A shallow protein surface poses a chemical problem: a binder must shield small nonpolar groups from water while satisfying the backbone groups and charges between them. Here that surface is a patch of helix, strand and loop on ribosomal RNA small subunit methyltransferase E from Oceanospirillales, and the binder is a 79-residue minibinder with two helices. All structures and outcomes below are model predictions, untested by experiment.

Target sequence: MPISRFHEAQPLAPGQTVDLSPETVQHIRALRLESGAAVVLFNGDGQDYQGELTLSGKKQATVAIKTEVAVESESPVAVRLGIGMSLGDRMEYAIQKATELGVLSITPLATERSELRLKGERAEKKQARWQQVAISAAEQCARARVPEVAPVQALADWLQTVPLTDLRLVLHHEHATRLQELPPPTAITALIGPEGGLSEQDLARAQAAGFTPVVLGPRVLRTETAPVALLSAVQALWGDY

Starting binder: MSSSSSDSARRRARDIADMRVLRRQLQQLREFAEELQEQLASGSADDPADAREIIRIIARNMRRTRALLRLYRRRLRRQ

Predicted complex (target, then binder):
């Protein structure tokens, strides 16, 4: 494997020596890296920062940043996902895999059939956790930009914010179009329902907002599988596959 | 450094792609409105008040889409 990459939420520039966060130090020690090792830092600005590690004590480390390299790993097609919230670990899996597959952003949605209702401090904690999942996934898949995981939104409010020029898709298995039948887009906003699917009312509201029902093959996909299938198909048809 | 003619060609291509998406979506909105209107006329709509509200939303989004298409057409003619 090539040089280890670590996310650091701080300004990075060649010629600087930066202190690493406690989380990064723990990760470095678990990997058994030693002083003098070449490492890469990134903060989401689209650049990798190559430098040399120095360990100083059991819980302290610095990196002397030497060079900055633009990372060319972003898909030419912007894909924004709105995902109906589900209970359990399924949301984290979807975020992790969507990040690996080049998603631009993810919005957790409260829909009529969503069982999870998040408000206030609990919503903020959950969003922070989901954002950390995206950060960790970007670290692992060599993206130097991190997808935003937006605050939780009601579906009706979110539908009002979608760019008119995006190709707008809603995954639905009935009366649906295949992706390859659609005009090639420069950007996509896709809606994926929660485990129970979108209600008829939510689907009608999405269609009224210009979302096209689309199907990904003849089998019904689970909510956490759907982003993987959609993004893979988009990258193959119009993206960087 | 890329030339202004290369940048202009890329912007034109993006505008054309955006227009194709907008035209597709306008046709789709029209078809959905027609479907709901037929349901209302035949008495087969499950919730007529909701169907009428959805038609109003469709009409608003069709107006916004047509306005944007006019902007793109105007921009492309000036090239």
């Amino acid at each position: 494997m090539p040089i280890s990459r670590f996310h650091e939420a701080q300004p990075l520039a060649p010629g600087q020596t930066v202190d690493l966060s406690p989380e990064t130090v723990q990760h470095i020690r678990a990997l058994r890296l030693e002083s003098g090792a070449a490492v890469v830092l990134f903060n989401g600005d689209g650049q990798d920062y190559q430098g040399e590690l120095t360990l100083s004590g059991k819980k302290q480390a610095t990196v002397a940043i030497k060079t900055e390299v633009a990372v060319e790993s972003e898909s030419p097609v912007a894909v924004r996902l709105g995902i109906g919230m589900s209970l359990g670990d399924r949301m984290e899996y979807a975020i992790q895999k969507a990040t690996e597959l080049g998603v631009l952003s993810i919005t957790p949605l409260a829909t009529e059939r969503s069982e999870l209702r998040l408000k206030g401090e609990r919503a903020e904690k959950k969003q922070a956790r989901w954002q950390q999942v995206a950060i960790s996934a970007a670290e692992q898949c060599a993206r130097a930009r991190v997808p935003e995981v937006a605050p939780v939104q009601a579906l009706a409010d979110w539908l009002q914010t979608v760019p008119l020029t995006d190709l707008r898709l809603v995954l639905h298995h009935e009366h649906a179009t295949r992706l390859q039948e659609l005009p090639p887009p420069t950007a996509i906003t896709a809606l994926i329902g929660p485990e129970g699917g979108l209600s008829e009312q939510d689907l009608a509201r999405a269609q009224a907002a210009g979302f096209t029902p689309v199907v990904l093959g003849p089998r019904v996909l689970r909510t956490e599988t759907a982003p993987v299938a959609l993004l893979s198909a988009v990258q193959a048809l119009w993206g960087d596959y | 450094m890329s030339s202004s003619s290369s940048d202009s060609a890329r912007r034109r291509a993006r505008d054309i792609a955006d227009m194709r998406v907008l035209r597709r979506q306008l046709q789709q909105l029209r078809e959905f409105a027609e479907e709901l209107q037929e349901q209302l006329a035949s008495g087969s709509a499950d919730d007529p008040a909701d169907a009428r509200e959805i038609i109003r939303i469709i009409a608003r989004n069709m107006r916004r889409t047509r306005a944007l298409l006019r902007l793109y057409r105007r921009r492309l003619r000036r090239q």

Each candidate makes two substitutions in the best design so far and is compared with it.

The first candidate changes R to L at positions 24 and 64, where the binder's arginines rest on target P183 and L164, respectively. This is predicted to diminish binding sharply. L24 still meets P183, but L64 hardly reaches L164, and binder L22 and Q28 lose contacts. Arginine's long carbon chain may offer reach that leucine lacks.

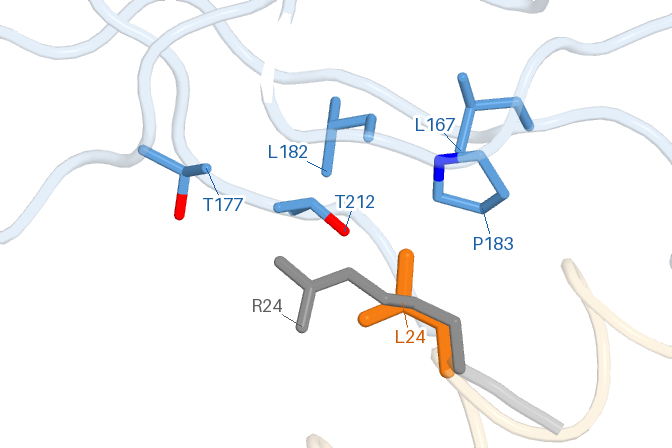
R to L at position 24 near target L167, L182 and P183, with the old side chain gray, the new one orange and target residues blue. The close-ups each come from a single predicted structure, whose polar contacts are dashed; the text counts only contacts that most of the models share.

Next, R to L at position 24, over target P183, is paired with I to D at position 54, which grazes target A204, R205 and A208. The pair is predicted to be very damaging. No reliable placement emerges, possibly because aspartate is costly to bury beside alanines.

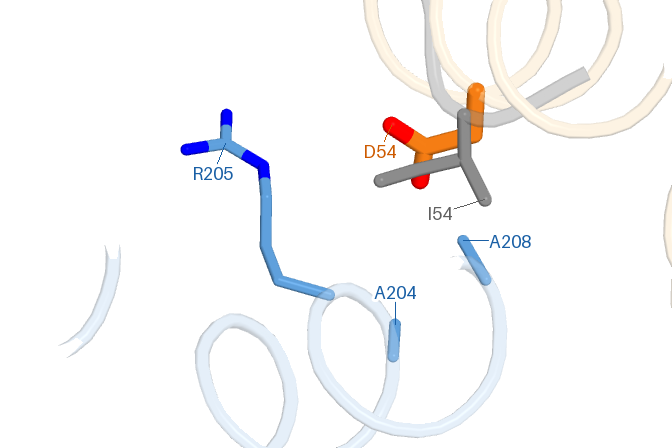
I to D at position 54, with target A204, R205 and A208.

Another candidate takes L to M at position 22, which lies against target T165, and I to F at position 54, at the edge of the target helix. Predicted binding falls steeply. The binder shifts, neither new residue holds a contact, and the salt bridge from binder D50 to target R205 disappears. The ring may be too bulky here.

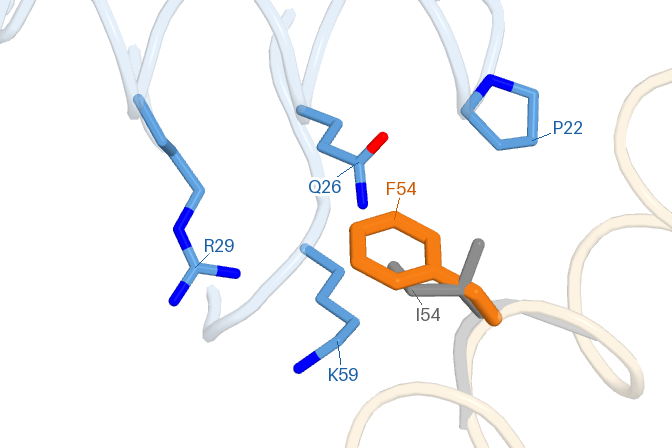
I to F at position 54, with target P22, Q26, R29 and K59.

Binder D18 touches target T165 and hydrogen-bonds to T186, while binder I57 sits on target A208. Changing D to T at position 18 and I to W at position 57 is predicted to diminish binding greatly. The tryptophan spreads across target L159, Q160, R205 and A208, but the T186 bond goes, as do contacts from binder L22 and Q28. A broader local contact need not improve the overall fit.

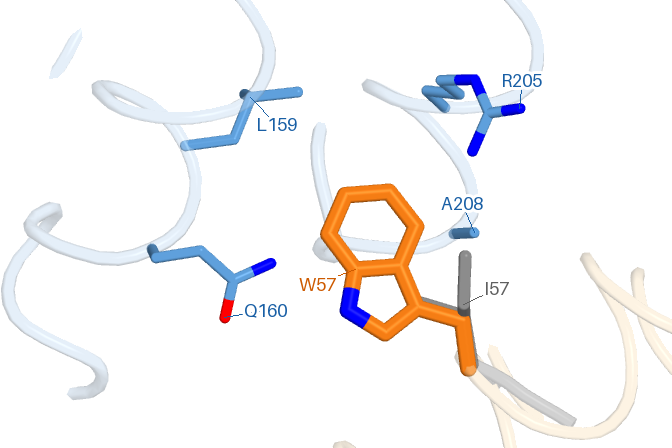
I to W at position 57, with target L159, Q160, R205 and A208.

Now come A to V at position 17, which skims target P184 and T186, and D to Q at position 18, beside target T165 and T186. The predicted damage is large. V17 only brushes P184, and Q18 bonds to the T165 backbone instead of T186. Binder L22 and Y72 both leave T165, suggesting a disturbed fit along this loop.

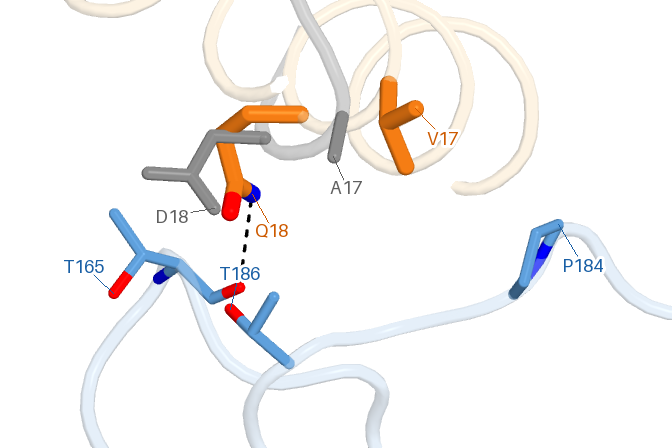
D to Q at position 18 and A to V at position 17, with target T165, P184 and T186.

A to V at position 17, near target P184, returns with L to Q at position 29, which covers target A208 and G210. This candidate is predicted to be highly damaging. The model cannot settle on a placement; a polar amide is plausibly a poor cover for alanine and glycine.

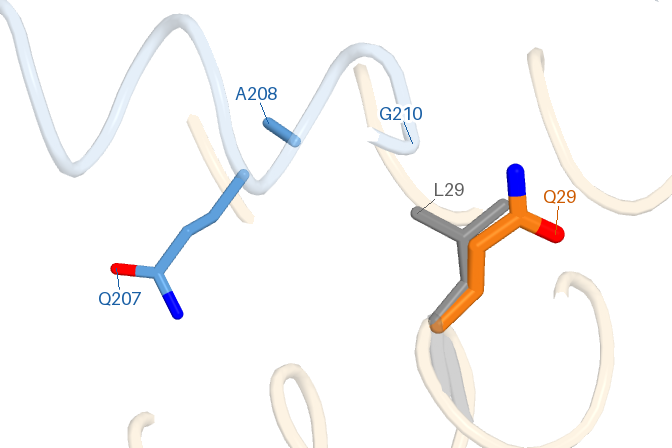
L to Q at position 29, with target Q207, A208 and G210.

The next substitutions are A to R at position 17, just within reach of target P184 and T186, and I to T at position 58, against target A208. Together they are predicted to boost binding, and this becomes the best design so far. R17 hydrogen-bonds to the target P185 backbone and lies along T186, while T58 keeps the A208 contact. Binder V21 gains target P183, although binder Q28 loses its bond to the target F211 backbone. Arginine's reach is a plausible cause, but either substitution could contribute.

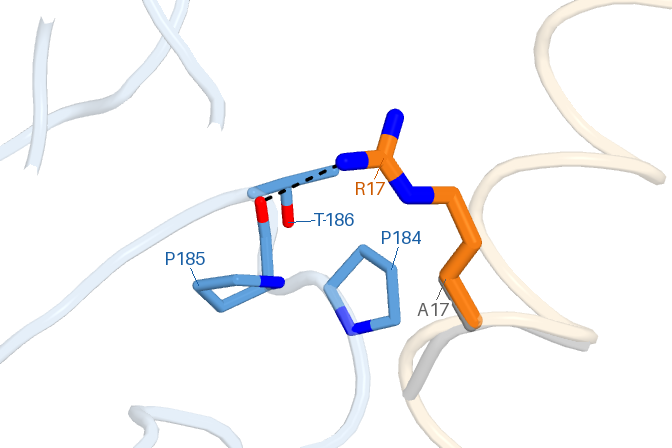
A to R at position 17, with target P184, P185 and T186.

With R17 and T58 carried forward, a candidate changes D to I at position 18, the partner of target T186, and F to L at position 32, which spans target A204, Q207 and A208. A large loss of binding is predicted. No dependable pose results, perhaps because leucine covers the helix less well than a flat ring.

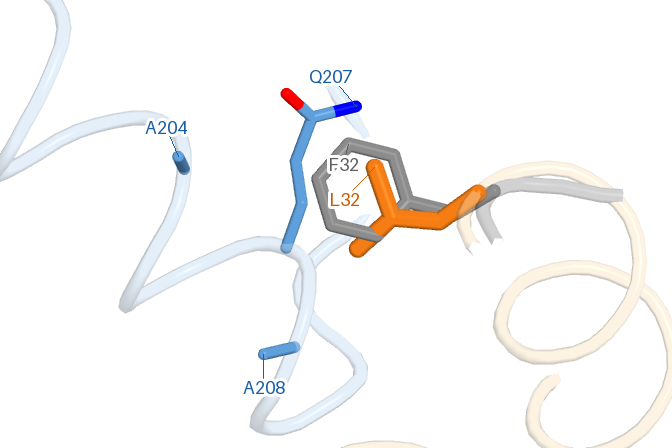
F to L at position 32, with target A204, Q207 and A208.

R to E at position 11, which has no lasting target contact, accompanies R to F at position 24, on target P183. These are predicted to be severely damaging. The binder adopts another pose, with F24 on target V220, L221 and R222 and E11 still without a partner. The contacts do not explain the move.

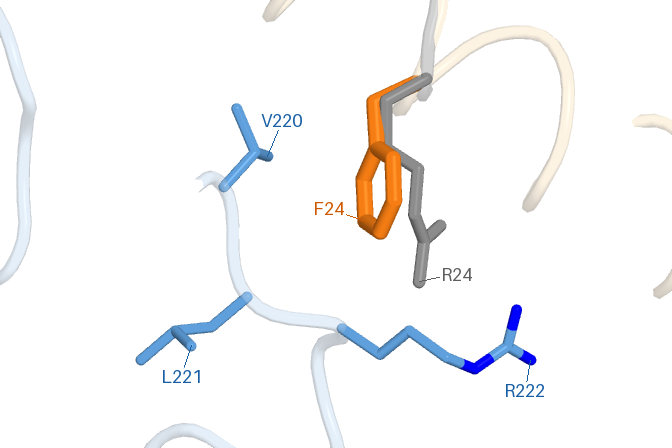
R to F at position 24, with target V220, L221 and R222.

The following candidate combines L to M at position 22, on target T165, with F to Y at position 32, over target A204, Q207 and A208. It is predicted to diminish binding markedly. Its placement is uncertain, so either the added hydroxyl or the more flexible methionine could be responsible.

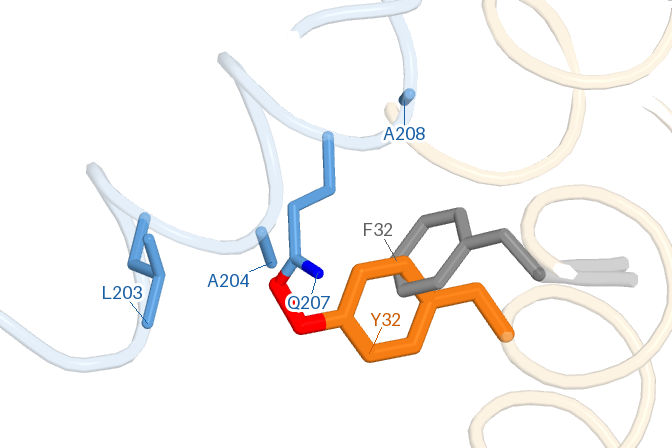
F to Y at position 32, with target L203, A204, Q207 and A208.

Binder Q25 lies against target R168 and bonds to the G210 backbone, and binder I54 now rests on target A204 and R205. Substituting Q to E at position 25 and I to E at position 54 is predicted to be very damaging. Despite the nearby arginines, no convincing complex forms. Glutamate cannot donate a hydrogen bond as glutamine does, and both new charges may be costly to remove from water.

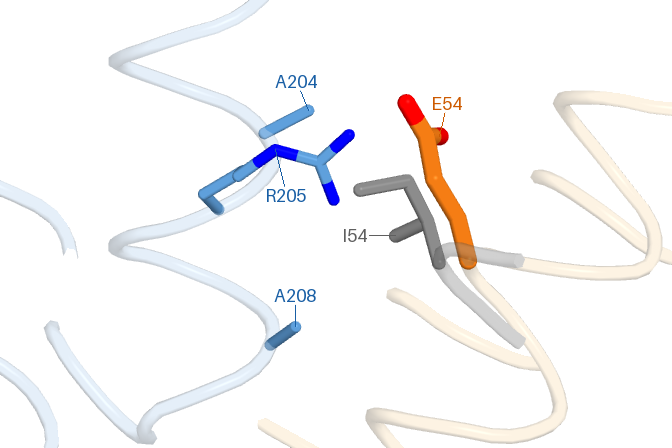
I to E at position 54, with target A204, R205 and A208.

Next are L to Q at position 22, against target T165, and N to Y at position 61, which hydrogen-bonds to the target A208 backbone. Predicted binding drops a long way. The binder relocates, with Y61 on target H27, A30 and L31 and Q22 grazing target P2. Tyrosine is probably too large to reproduce asparagine's close backbone bond.

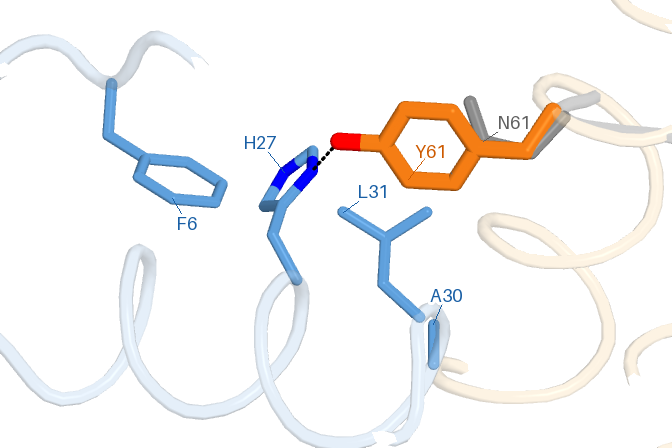
N to Y at position 61, with target F6, H27, A30 and L31.

R to M at position 17 and D to A at position 18 replace residues that hydrogen-bond to the target P185 backbone and T186, respectively. The pair is predicted to be tolerated, with about the same binding, and is not carried forward. M17 lies across target P184, P185 and T186, while A18 makes no lasting contact. Nonpolar packing may compensate for the missing bonds.

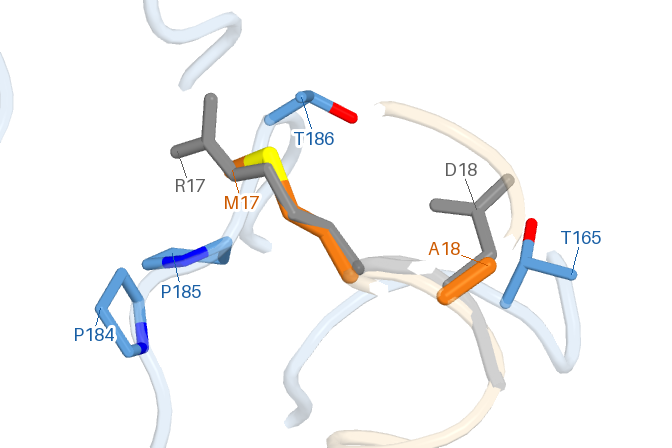
R to M at position 17 and D to A at position 18, with target T165, P184, P185 and T186.

Another candidate changes E to P at position 53, lightly touching target R205, and R to F at position 64, on target L164. Heavy damage is predicted. The binder finds no reliable pose. Proline lacks the backbone NH that a helix needs and may distort the second helix, which obscures any effect of F64.

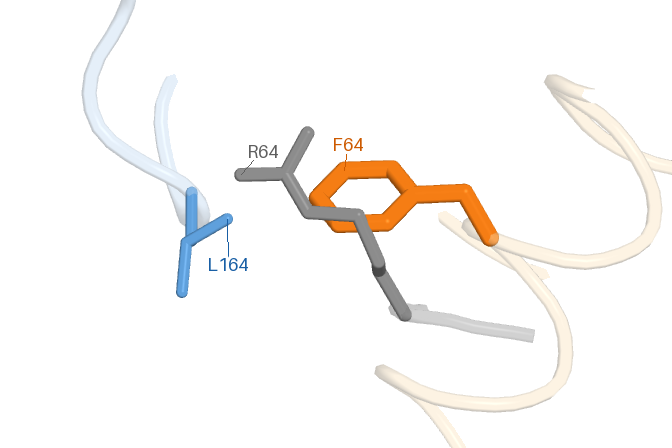
R to F at position 64, with target L164.

R to F at position 24, on target P183, now joins I to V at position 54, on target A204 and R205. This is predicted to diminish binding substantially. The pose changes, putting F24 on target V220, L221 and R222 and V54 on target L87 and E115. Shortening isoleucine might loosen the original fit, though its effect is not isolated.

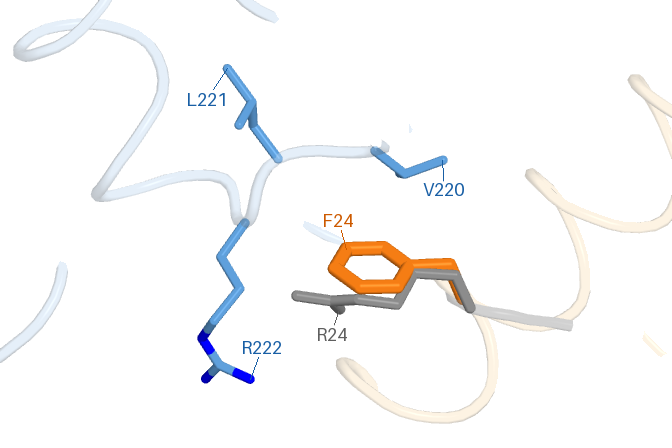
R to F at position 24, with target V220, L221 and R222.

Then R to F at position 24, on target P183, is combined with D to K at position 46, a loop residue close to the like-charged target E200. The combination is predicted to be advantageous and becomes the best design so far. F24 nestles among target L167, L182, P183 and T212, K46 forms a salt bridge with E200, and binder Q25 gains a bond to the target R168 backbone. Since F24 also appears in displaced candidates, turning repulsion into attraction may hold the pose in which the ring fits.

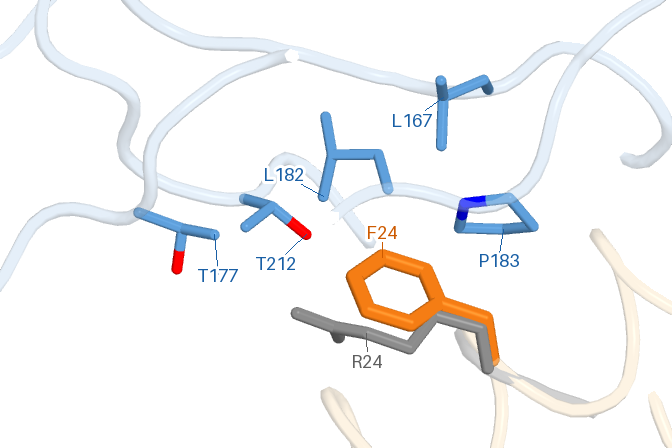
R to F at position 24, with target L167, L182, P183 and T212.

Keeping F24 and K46, a candidate substitutes L to Y at position 22, on target T165, and I to A at position 54, on target R205. The result is predicted to be strongly damaging. The binder moves, bringing Y22 to target H173 and E174 and A54 to target L87 and E115. Added bulk at one position and lost packing at the other may both unsettle it.

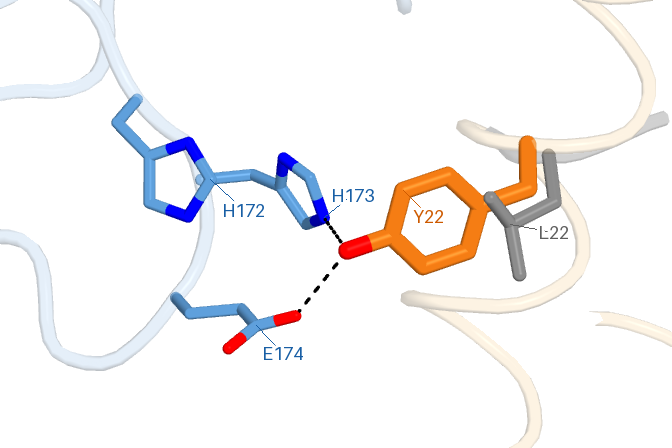
L to Y at position 22, with target H172, H173 and E174.

The best design overall carries A to R at position 17, R to F at position 24, D to K at position 46 and I to T at position 58. It is predicted to bind better than the start, with a confidently modelled interface.

Final binder: MSSSSSDSARRRARDIRDMRVLRFQLQQLREFAEELQEQLASGSAKDPADAREIIRITARNMRRTRALLRLYRRRLRRQ

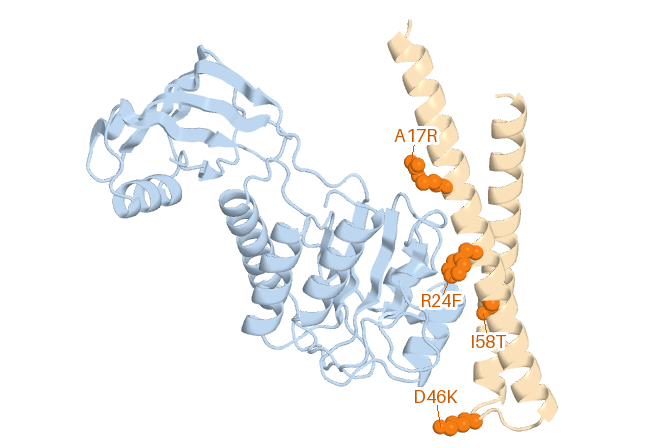
The final complex, with the target pale blue, the binder pale orange and side chains that differ from the start as orange spheres.

For this target, the predictions favor nonpolar cover over the surface around A204, A208 and G210, supplied by binder L29, F32, I54 and I57, with T58 alongside. They favor a long side chain, arginine or perhaps methionine, at binder position 17 against the target's proline-rich loop. V21 and an aromatic F24 cover target L167 and P183, the ring succeeding only in the company of K46. Binder L22, R64, L68 and Y72 line target L164 and T165.

The favored polar contacts are backbone hydrogen bonds from binder Q25 and N61, and complementary charges: binder K46 opposite target E200, and binder D50 opposite target R205. The predictions argue against acids at binder positions 25 and 54, a ring at 61, proline within a helix, and replacing L22, L29, F32 or I54. Each of these warnings rests on paired substitutions, so it is less certain for any single residue.